The starting design is a 69-residue minibinder set against a plant protein from Pentapetalae, a bifunctional inhibitor/plant lipid transfer protein/seed storage helical domain-containing protein. Every structure and outcome here is a prediction, and none rests on a binding measurement.

Target: MMVTGQMGCRGDMQGLITQCAVYVQKGTPMAHPSEACCKAVRTVDIPCVCLRLSKEIEQIVDMDKVFHLASSCGRPLAHGTKCGSSKVP

Starting design: SVLEKIVKQLRAAKNPKELMKVFKKYALYYLKKGDPESQRIFEEIQRVFAKEMMKLLEQLEKKKAKKKQ

Backbone model:
Amino acid sequence: MMVTGQMGCRGDMQGLITQCAVYVQKGTPMAHPSEACCKAVRTVDIPCVCLRLSKEIEQIVDMDKVFHLASSCGRPLAHGTKCGSSKVP
Amino acid sequence: SVLEKIVKQLRAAKNPKELMKVFKKYALYYLKKGDPESQRIFEEIQRVFAKEMMKLLEQLEKKKAKKKQ
């Protein structure tokens, strides 16, 4: 387990941030994620992350890029899925 | 060195917003250059960014846990 005893989620959260943050920045073009990023995405408990997504993080990431990233890595979120304060279009 | 200066800025960030600003400022520049040394610098920037972000997120979780108690 990456994080235990707190609001942690299964998966390589540090690897996710390391490899994927560059793709979810506000004000940058949409880009196809690297294989290294998608490798981390495939380890993550996405519903858990969506429930525990902080407002601070929502303010600094582009949630549409987050949804595009998940889809590009083979883990599309269903229409209407709530993630943080956002819903998947 | 340039890398040491960038790392100092990443470690000086007080919150996720500041940390993301520093990351955005430097990470794309080195990613786009593509030469082996720039790629090495980019990868180190990514690693330090993630370590510092995990630290800041842990601090936020600790504060939320105290308020719930």
């Amino acid at each position: 387990m990456m994080v235990t005893g707190q609001m942690g989620c299964r998966g390589d959260m540090q690897g996710l941030i390391t490899q994927c943050a560059v793709y979810v920045q506000k004000g940058t073009p949409m880009a196809h994620p690297s294989e290294a990023c998608c490798k981390a995405v495939r380890t993550v408990d996405i519903p858990c992350v969506c429930l525990r997504l902080s407002k601070e993080i929502e303010q600094i990431v582009d949630m549409d890029k987050v949804f595009h990233l998940a889809s590009s890595c083979g883990r599309p979120l269903a229409h209407g899925t709530k993630c943080g304060s956002s819903k998947v279009p | 060195s340039v890398l040491e200066k960038i790392v100092k800025q990443l470690r000086a960030a007080k919150n996720p917003k500041e940390l993301m600003k520093v990351f955005k400022k430097y990470a794309l520049y080195y990613l786009k250059k593509g030469d082996p040394e720039s790629q090495r610098i980019f990868e180190e920037i990514q690693r330090v960014f993630a370590k510092e972000m995990m630290k800041l997120l842990e601090q936020l979780e600790k504060k939320k846990a105290k308020k719930k108690q």

The binder meets the target with two helices. On helix 2, Pro16, Lys17 and Met20 cover target Ile57 and Ile60, while Phe23 and Lys24 lie along the target stretch from Ala21 to Lys26. On helix 3, Phe49, Ala50, Met53 and Met54 surround target Ile17, Gln46 hydrogen-bonds to the backbone of target Thr18, and Leu57 reaches target Ile57.

Each mutant is built on the best design so far, called the reference, and compared with it. Mutations are always in the binder.

## Mutant 1

In Phe23Ile + Lys24Ser + Met54Ser, three interface residues change. Phe23 rests on target Ala21, Val22 and Gln25; Lys24 contacts target Gln25 and hydrogen-bonds to the Lys26 backbone; Met54 covers target Met13, Gln14 and Ile17.

The combination is predicted to impair binding severely, and no reliable complex emerges. All three side chains shrink, which probably strips contact from both helices.

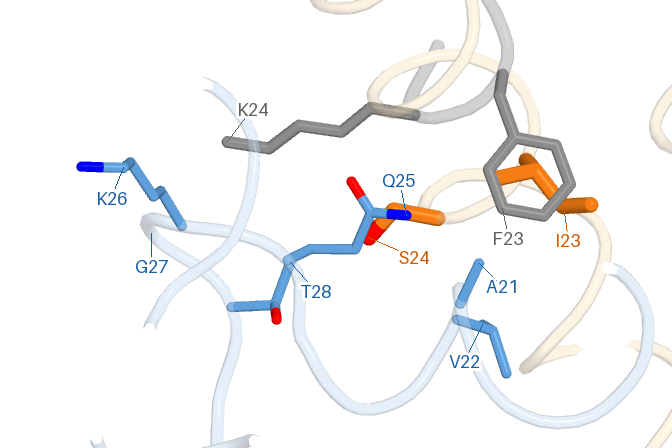
Lys24Ser and Phe23Ile beside target Ala21, Val22, Gln25 and Lys26, with old side chains gray, new ones orange and target residues blue. The close-ups each come from a single predicted structure, whose polar contacts are dashed; the text follows the consensus of the predictions, so the two can differ.

## Mutant 2

Phe23Ile returns in Phe23Ile + Leu28Met + Gln46Thr + Phe49Tyr. Leu28 grazes target Val22, Gln25 and Thr28, Gln46 bonds to target Thr18, and Phe49 lies against target Ile17 and Ala21.

Predicted binding is greatly impaired, and the binder's placement becomes uncertain. Losing one ring and adding a hydroxyl to another could disturb the nonpolar contact around target Ala21, but no single cause can be assigned.

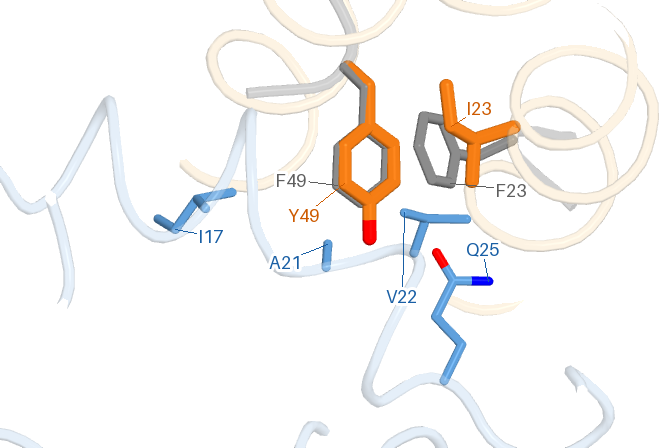
Phe49Tyr and Phe23Ile with target Ile17, Ala21, Val22 and Gln25.

## Mutant 3

Ala50Gly + Met54Phe + Lys62Arg alters helix 3. Ala50 touches target Ile17 and Thr18, Met54 touches target Met13, Gln14 and Ile17, and Lys62 has no lasting partner.

This set is predicted to improve binding and becomes the reference. Phe54 meets target Gln6, Met7, Gln14 and Ile17, Gly50 makes only light contact, and Arg62 stays free. Elsewhere, Lys24 gains a backbone hydrogen bond to target Gln25, while Leu28 and Gln46 settle against target Thr28 and Gln19 respectively. A broad ring one turn from a tiny glycine may let the helix seat better, though the individual contributions are unknown.

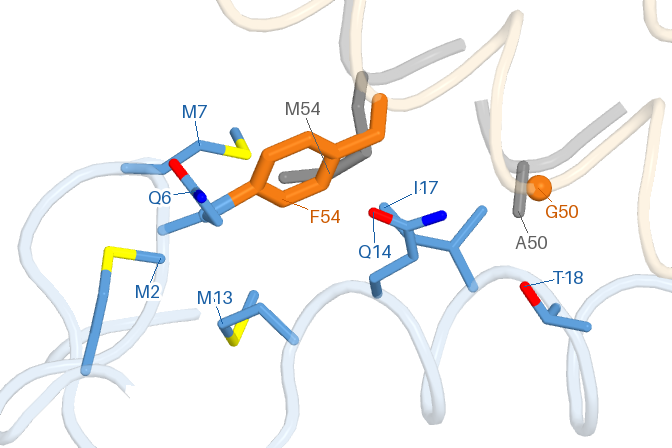
Met54Phe and Ala50Gly with target Gln6, Met7, Met13, Gln14, Ile17 and Thr18.

## Mutant 4

Phe49Thr + Phe54Tyr + Glu61Thr replaces both rings beside target Ile17, along with a glutamate that forms a salt bridge with target Arg52 in the reference.

A large impairment of binding is predicted, with no dependable arrangement of the two chains. Threonine offers much less nonpolar surface than phenylalanine and lacks glutamate's charge; either loss could contribute.

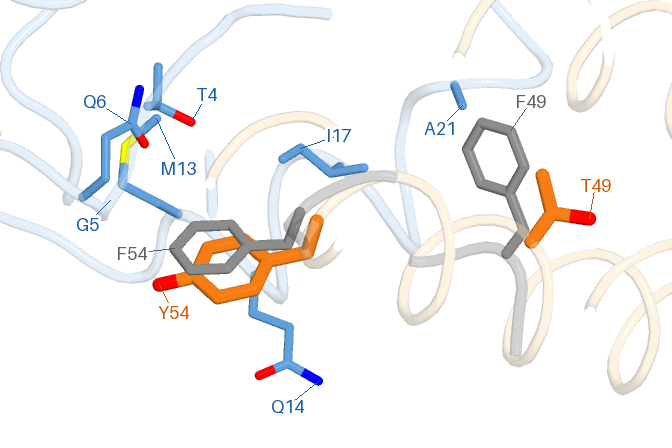
Phe54Tyr and Phe49Thr with target Met13, Gln14, Ile17 and Ala21.

## Mutant 5

Gln46Thr is now tried alone. Gln46 leans on target Thr18 and Gln19 and hydrogen-bonds to the Thr18 backbone.

This one mutation is predicted to impair binding severely, leaving no trustworthy complex. Threonine is also polar, but is probably too short to reach that backbone, and its branching suits a helix poorly. It may have been enough to undermine mutant 2.

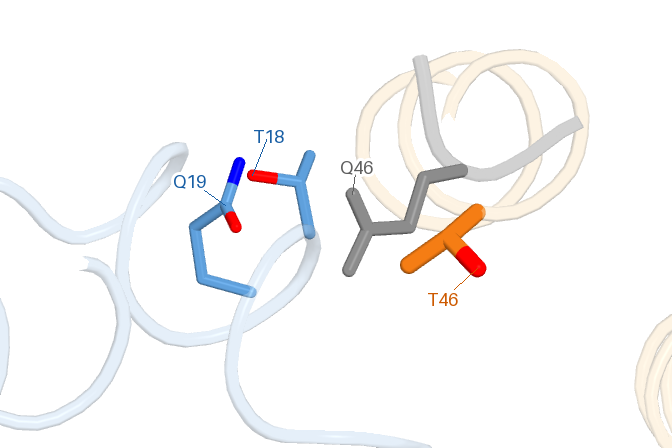
Gln46Thr with target Thr18 and Gln19.

## Mutant 6

Pro16Glu + Lys51Arg + Glu58Gln works around the rim. Pro16 sits against target Ile57, Lys51 brushes target Gln14, and Glu58 brushes target Gln6 and Met7.

Binding is predicted to be much impaired, and the binder finds no clear position. The least conservative change is a natural suspect, since it puts a charge beside a target isoleucine, but it is not isolated.

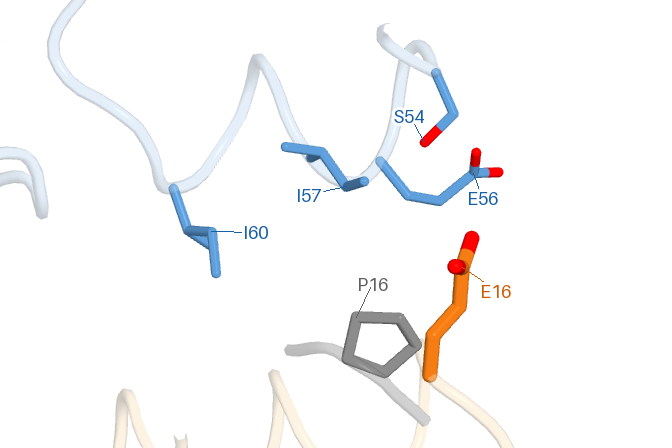
Pro16Glu with target Glu56, Ile57 and Ile60.

## Mutant 7

Pro16Tyr, on its own, puts a large aromatic residue where proline touches target Ile57.

The prediction is for sharply impaired binding. Tyr16 actually reaches more of the target, at Glu56, Ile57 and Ile60, while Gln46 loses target Gln19. These contacts hardly explain the drop. Proline may matter because it is compact and fixes the backbone at the start of helix 2.

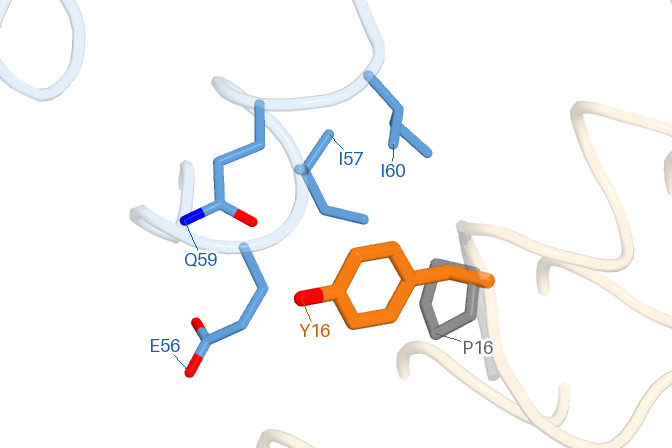
Pro16Tyr with target Glu56, Ile57, Gln59 and Ile60.

## Mutant 8

In Met20Glu + Phe23Val + Glu61Ile, the outgoing residues touch target Gln25 and Ile60 (Met20), Ala21, Val22 and Gln25 (Phe23), and Arg52 (Glu61).

Together the mutations are predicted to impair binding heavily. The binder shifts: Glu20 only skims the target, Val23 has no steady partner, and Ile61 meets target Val3 and Gln6. Lys17 and Lys24 lose target Ile60 and Gln25 respectively, and new contacts form with target Gly27 and Pro29. Helix 2 probably slips for want of its large nonpolar side chains.

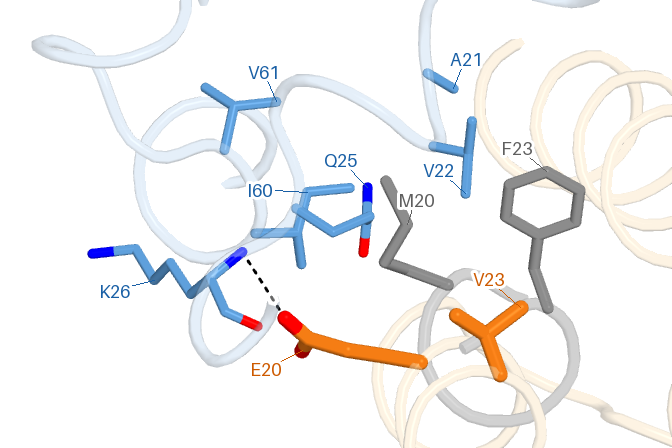
Met20Glu and Phe23Val with target Ala21, Val22, Gln25, Lys26 and Ile60.

## Mutant 9

Pro16Leu + Phe23His + Leu57Thr changes both binder residues touching target Ile57, of which Leu57 also reaches target Met7, and the ring over target Ala21, Val22 and Gln25.

Again the predicted impairment of binding is large, and no convincing complex forms. Histidine and threonine bring polarity to largely nonpolar contacts, though losing the proline could account for the result as well.

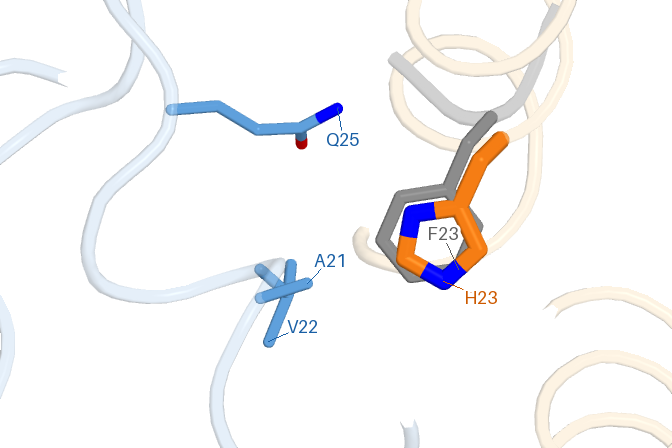
Phe23His with target Ala21, Val22 and Gln25.

## Mutant 10

Lys17Arg keeps the positive charge on a side chain lying along target Ile60.

Predicted binding is essentially unchanged, so the reference stands. Arg17 retains target Ile60 and hydrogen-bonds to target Gln59, but Lys24 loses its backbone bond to target Gln25, and Gln46 its packing against target Thr18 and Gln19. Gains and losses may cancel.

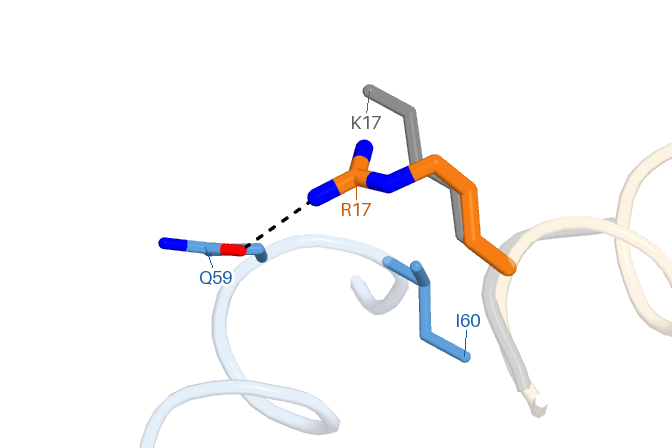
Lys17Arg with target Gln59 and Ile60.

## Mutant 11

Leu31Ala + Phe49Trp + Phe54Tyr + Glu61Asp enlarges the two rings beside target Ile17. It also shortens Leu31, which grazes target Val22, and Glu61, the partner of target Arg52.

This mutant is predicted to impair binding drastically, with no credible placement. Tryptophan may be too bulky at position 49, although the other mutations cloud that inference.

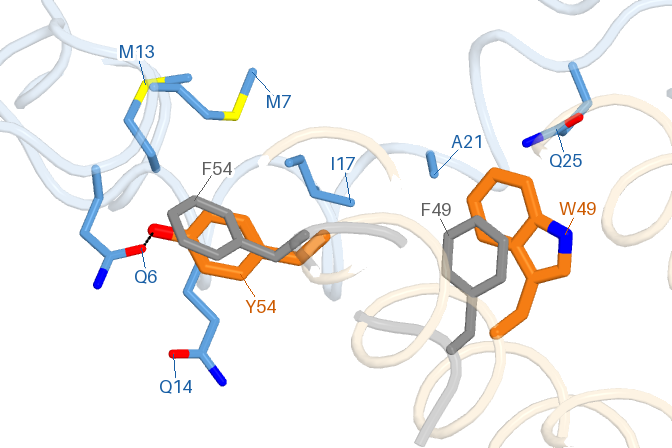
Phe54Tyr and Phe49Trp with target Gln14, Ile17 and Ala21.

## Mutant 12

Of the residues replaced in Asn15Thr + Ser38Ala + Gln39Lys + Lys51Glu, only Lys51 touches the target, lightly, at Gln14.

No appreciable change in binding is predicted, and the mutations are not kept. Glu51 still skims target Gln14, Thr15 just reaches target Glu56, and Gln46 packs less against the target. These peripheral positions seem tolerant, even of a charge reversal.

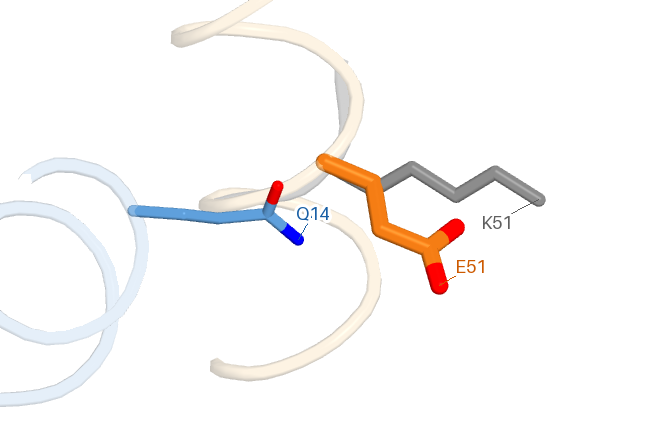
Lys51Glu with target Gln14.

## Mutant 13

Leu31Lys places a long, charged side chain where leucine makes only glancing contact with target Val22.

The mutation is predicted to improve binding and joins the reference. Lys31 lies against target Tyr23, although Lys24 loses its backbone bond to target Gln25 and Gln46 loses target Gln19. Lysine's methylene groups can cover an aromatic ring while its charge stays in water, which plausibly suits this edge.

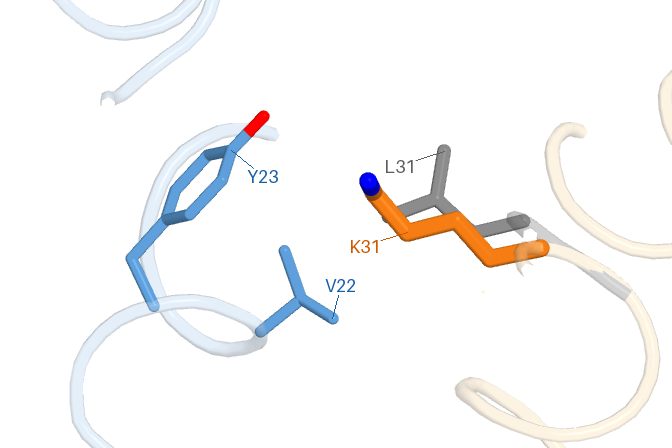
Leu31Lys with target Val22 and Tyr23.

## Mutant 14

Next comes Met20Leu + Phe54Tyr + Lys64Trp. In the reference, Met20 touches target Ile60, Phe54 covers target Gln14 and Ile17, and Lys64 brushes target Ser54.

Predicted binding is strongly impaired. Leu20 keeps target Ile60, Tyr54 adds target Met7 and Met13, Trp64 finds no partner, and Leu28 loses target Thr28. A hydroxyl among methionines may be costly. All three Tyr54 mutants fare badly, but each carries other mutations.

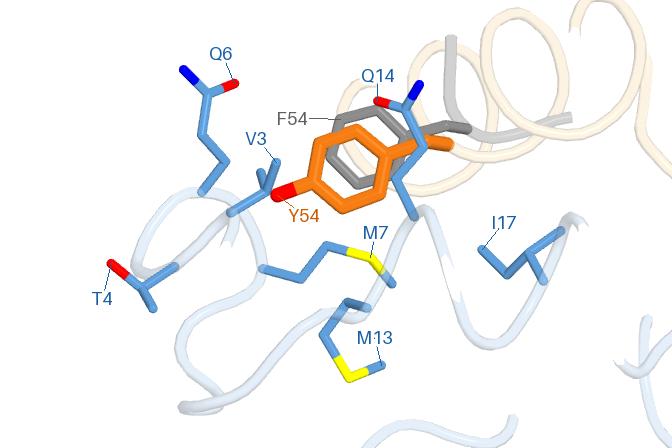
Phe54Tyr with target Met7, Met13, Gln14 and Ile17.

## Mutant 15

Lys32Glu + Glu52Lys + Gln59Glu + Lys68Ala rearranges charges at four positions, none in steady contact with the target.

Binding is predicted to improve, making this the new reference. The new residues also stay clear of the target, and Pro16 loses target Ile57, so the contacts offer no explanation. The lower net charge or a steadier binder fold might play a part.

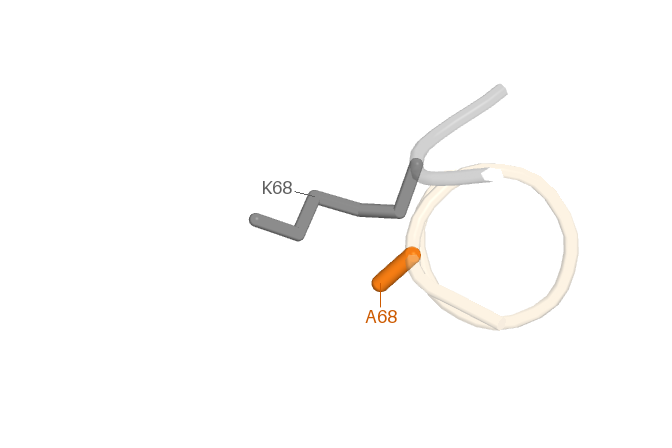
Lys68Ala, with no target residue near enough to be drawn.

## Mutant 16

Leu28Val + Phe49Ala + Phe54Ile + Glu61Arg trims Leu28, which rests on target Val22 and Thr28, and both rings beside target Ile17. Glu61 by now only grazes target Met7 and Arg52.

The set is predicted to impair binding greatly. Val28 makes faint contact, Ala49 none that lasts, and Ile54 keeps only target Gln14. Arg61 meets target Met7 and Lys24 gains target Gly27 and Thr28, but these apparently cannot make up for uncovering target Ile17.

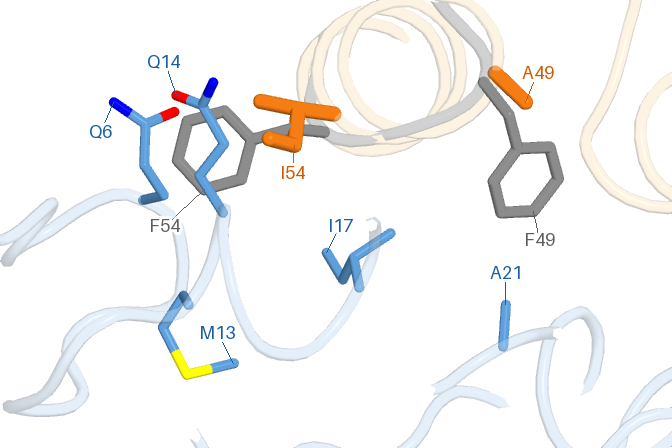
Phe54Ile and Phe49Ala with target Gln14, Ile17 and Ala21.

## What this target wants

The best design is mutant 15, which also carries the mutations of mutants 3 and 13. It is predicted to bind far better than the starting design, through a confidently modelled interface.

Final design: SVLEKIVKQLRAAKNPKELMKVFKKYALYYKEKGDPESQRIFEEIQRVFGKKMFKLLEELERKKAKKAQ

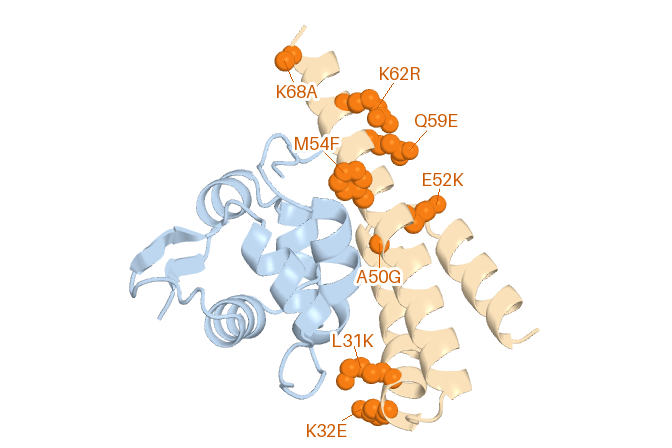
The final complex, with the target pale blue, the binder pale orange and side chains that differ from the start as orange spheres.

The predictions favor broad nonpolar cover of target Ile17, Ala21 and Val22, supplied by binder Phe23, Phe49, Met53 and Phe54, with help from Leu28 and Phe42. A second patch, target Ile57 and Ile60, takes binder Leu57, Met20 and either lysine or arginine at position 17. Around these, the favored design has long polar side chains: Gln46 for the backbone of target Thr18, Lys24 for target Gln25 and Lys26, and Lys31 for target Tyr23.

The clearest things to avoid are threonine at binder position 46 and tyrosine in place of Pro16, each predicted to be very damaging alone. The predictions also disfavor shrinking, enlarging or adding polarity to the phenylalanines at 23, 49 and 54, though that evidence comes only from combined mutations. Surface positions away from the interface offer the most freedom.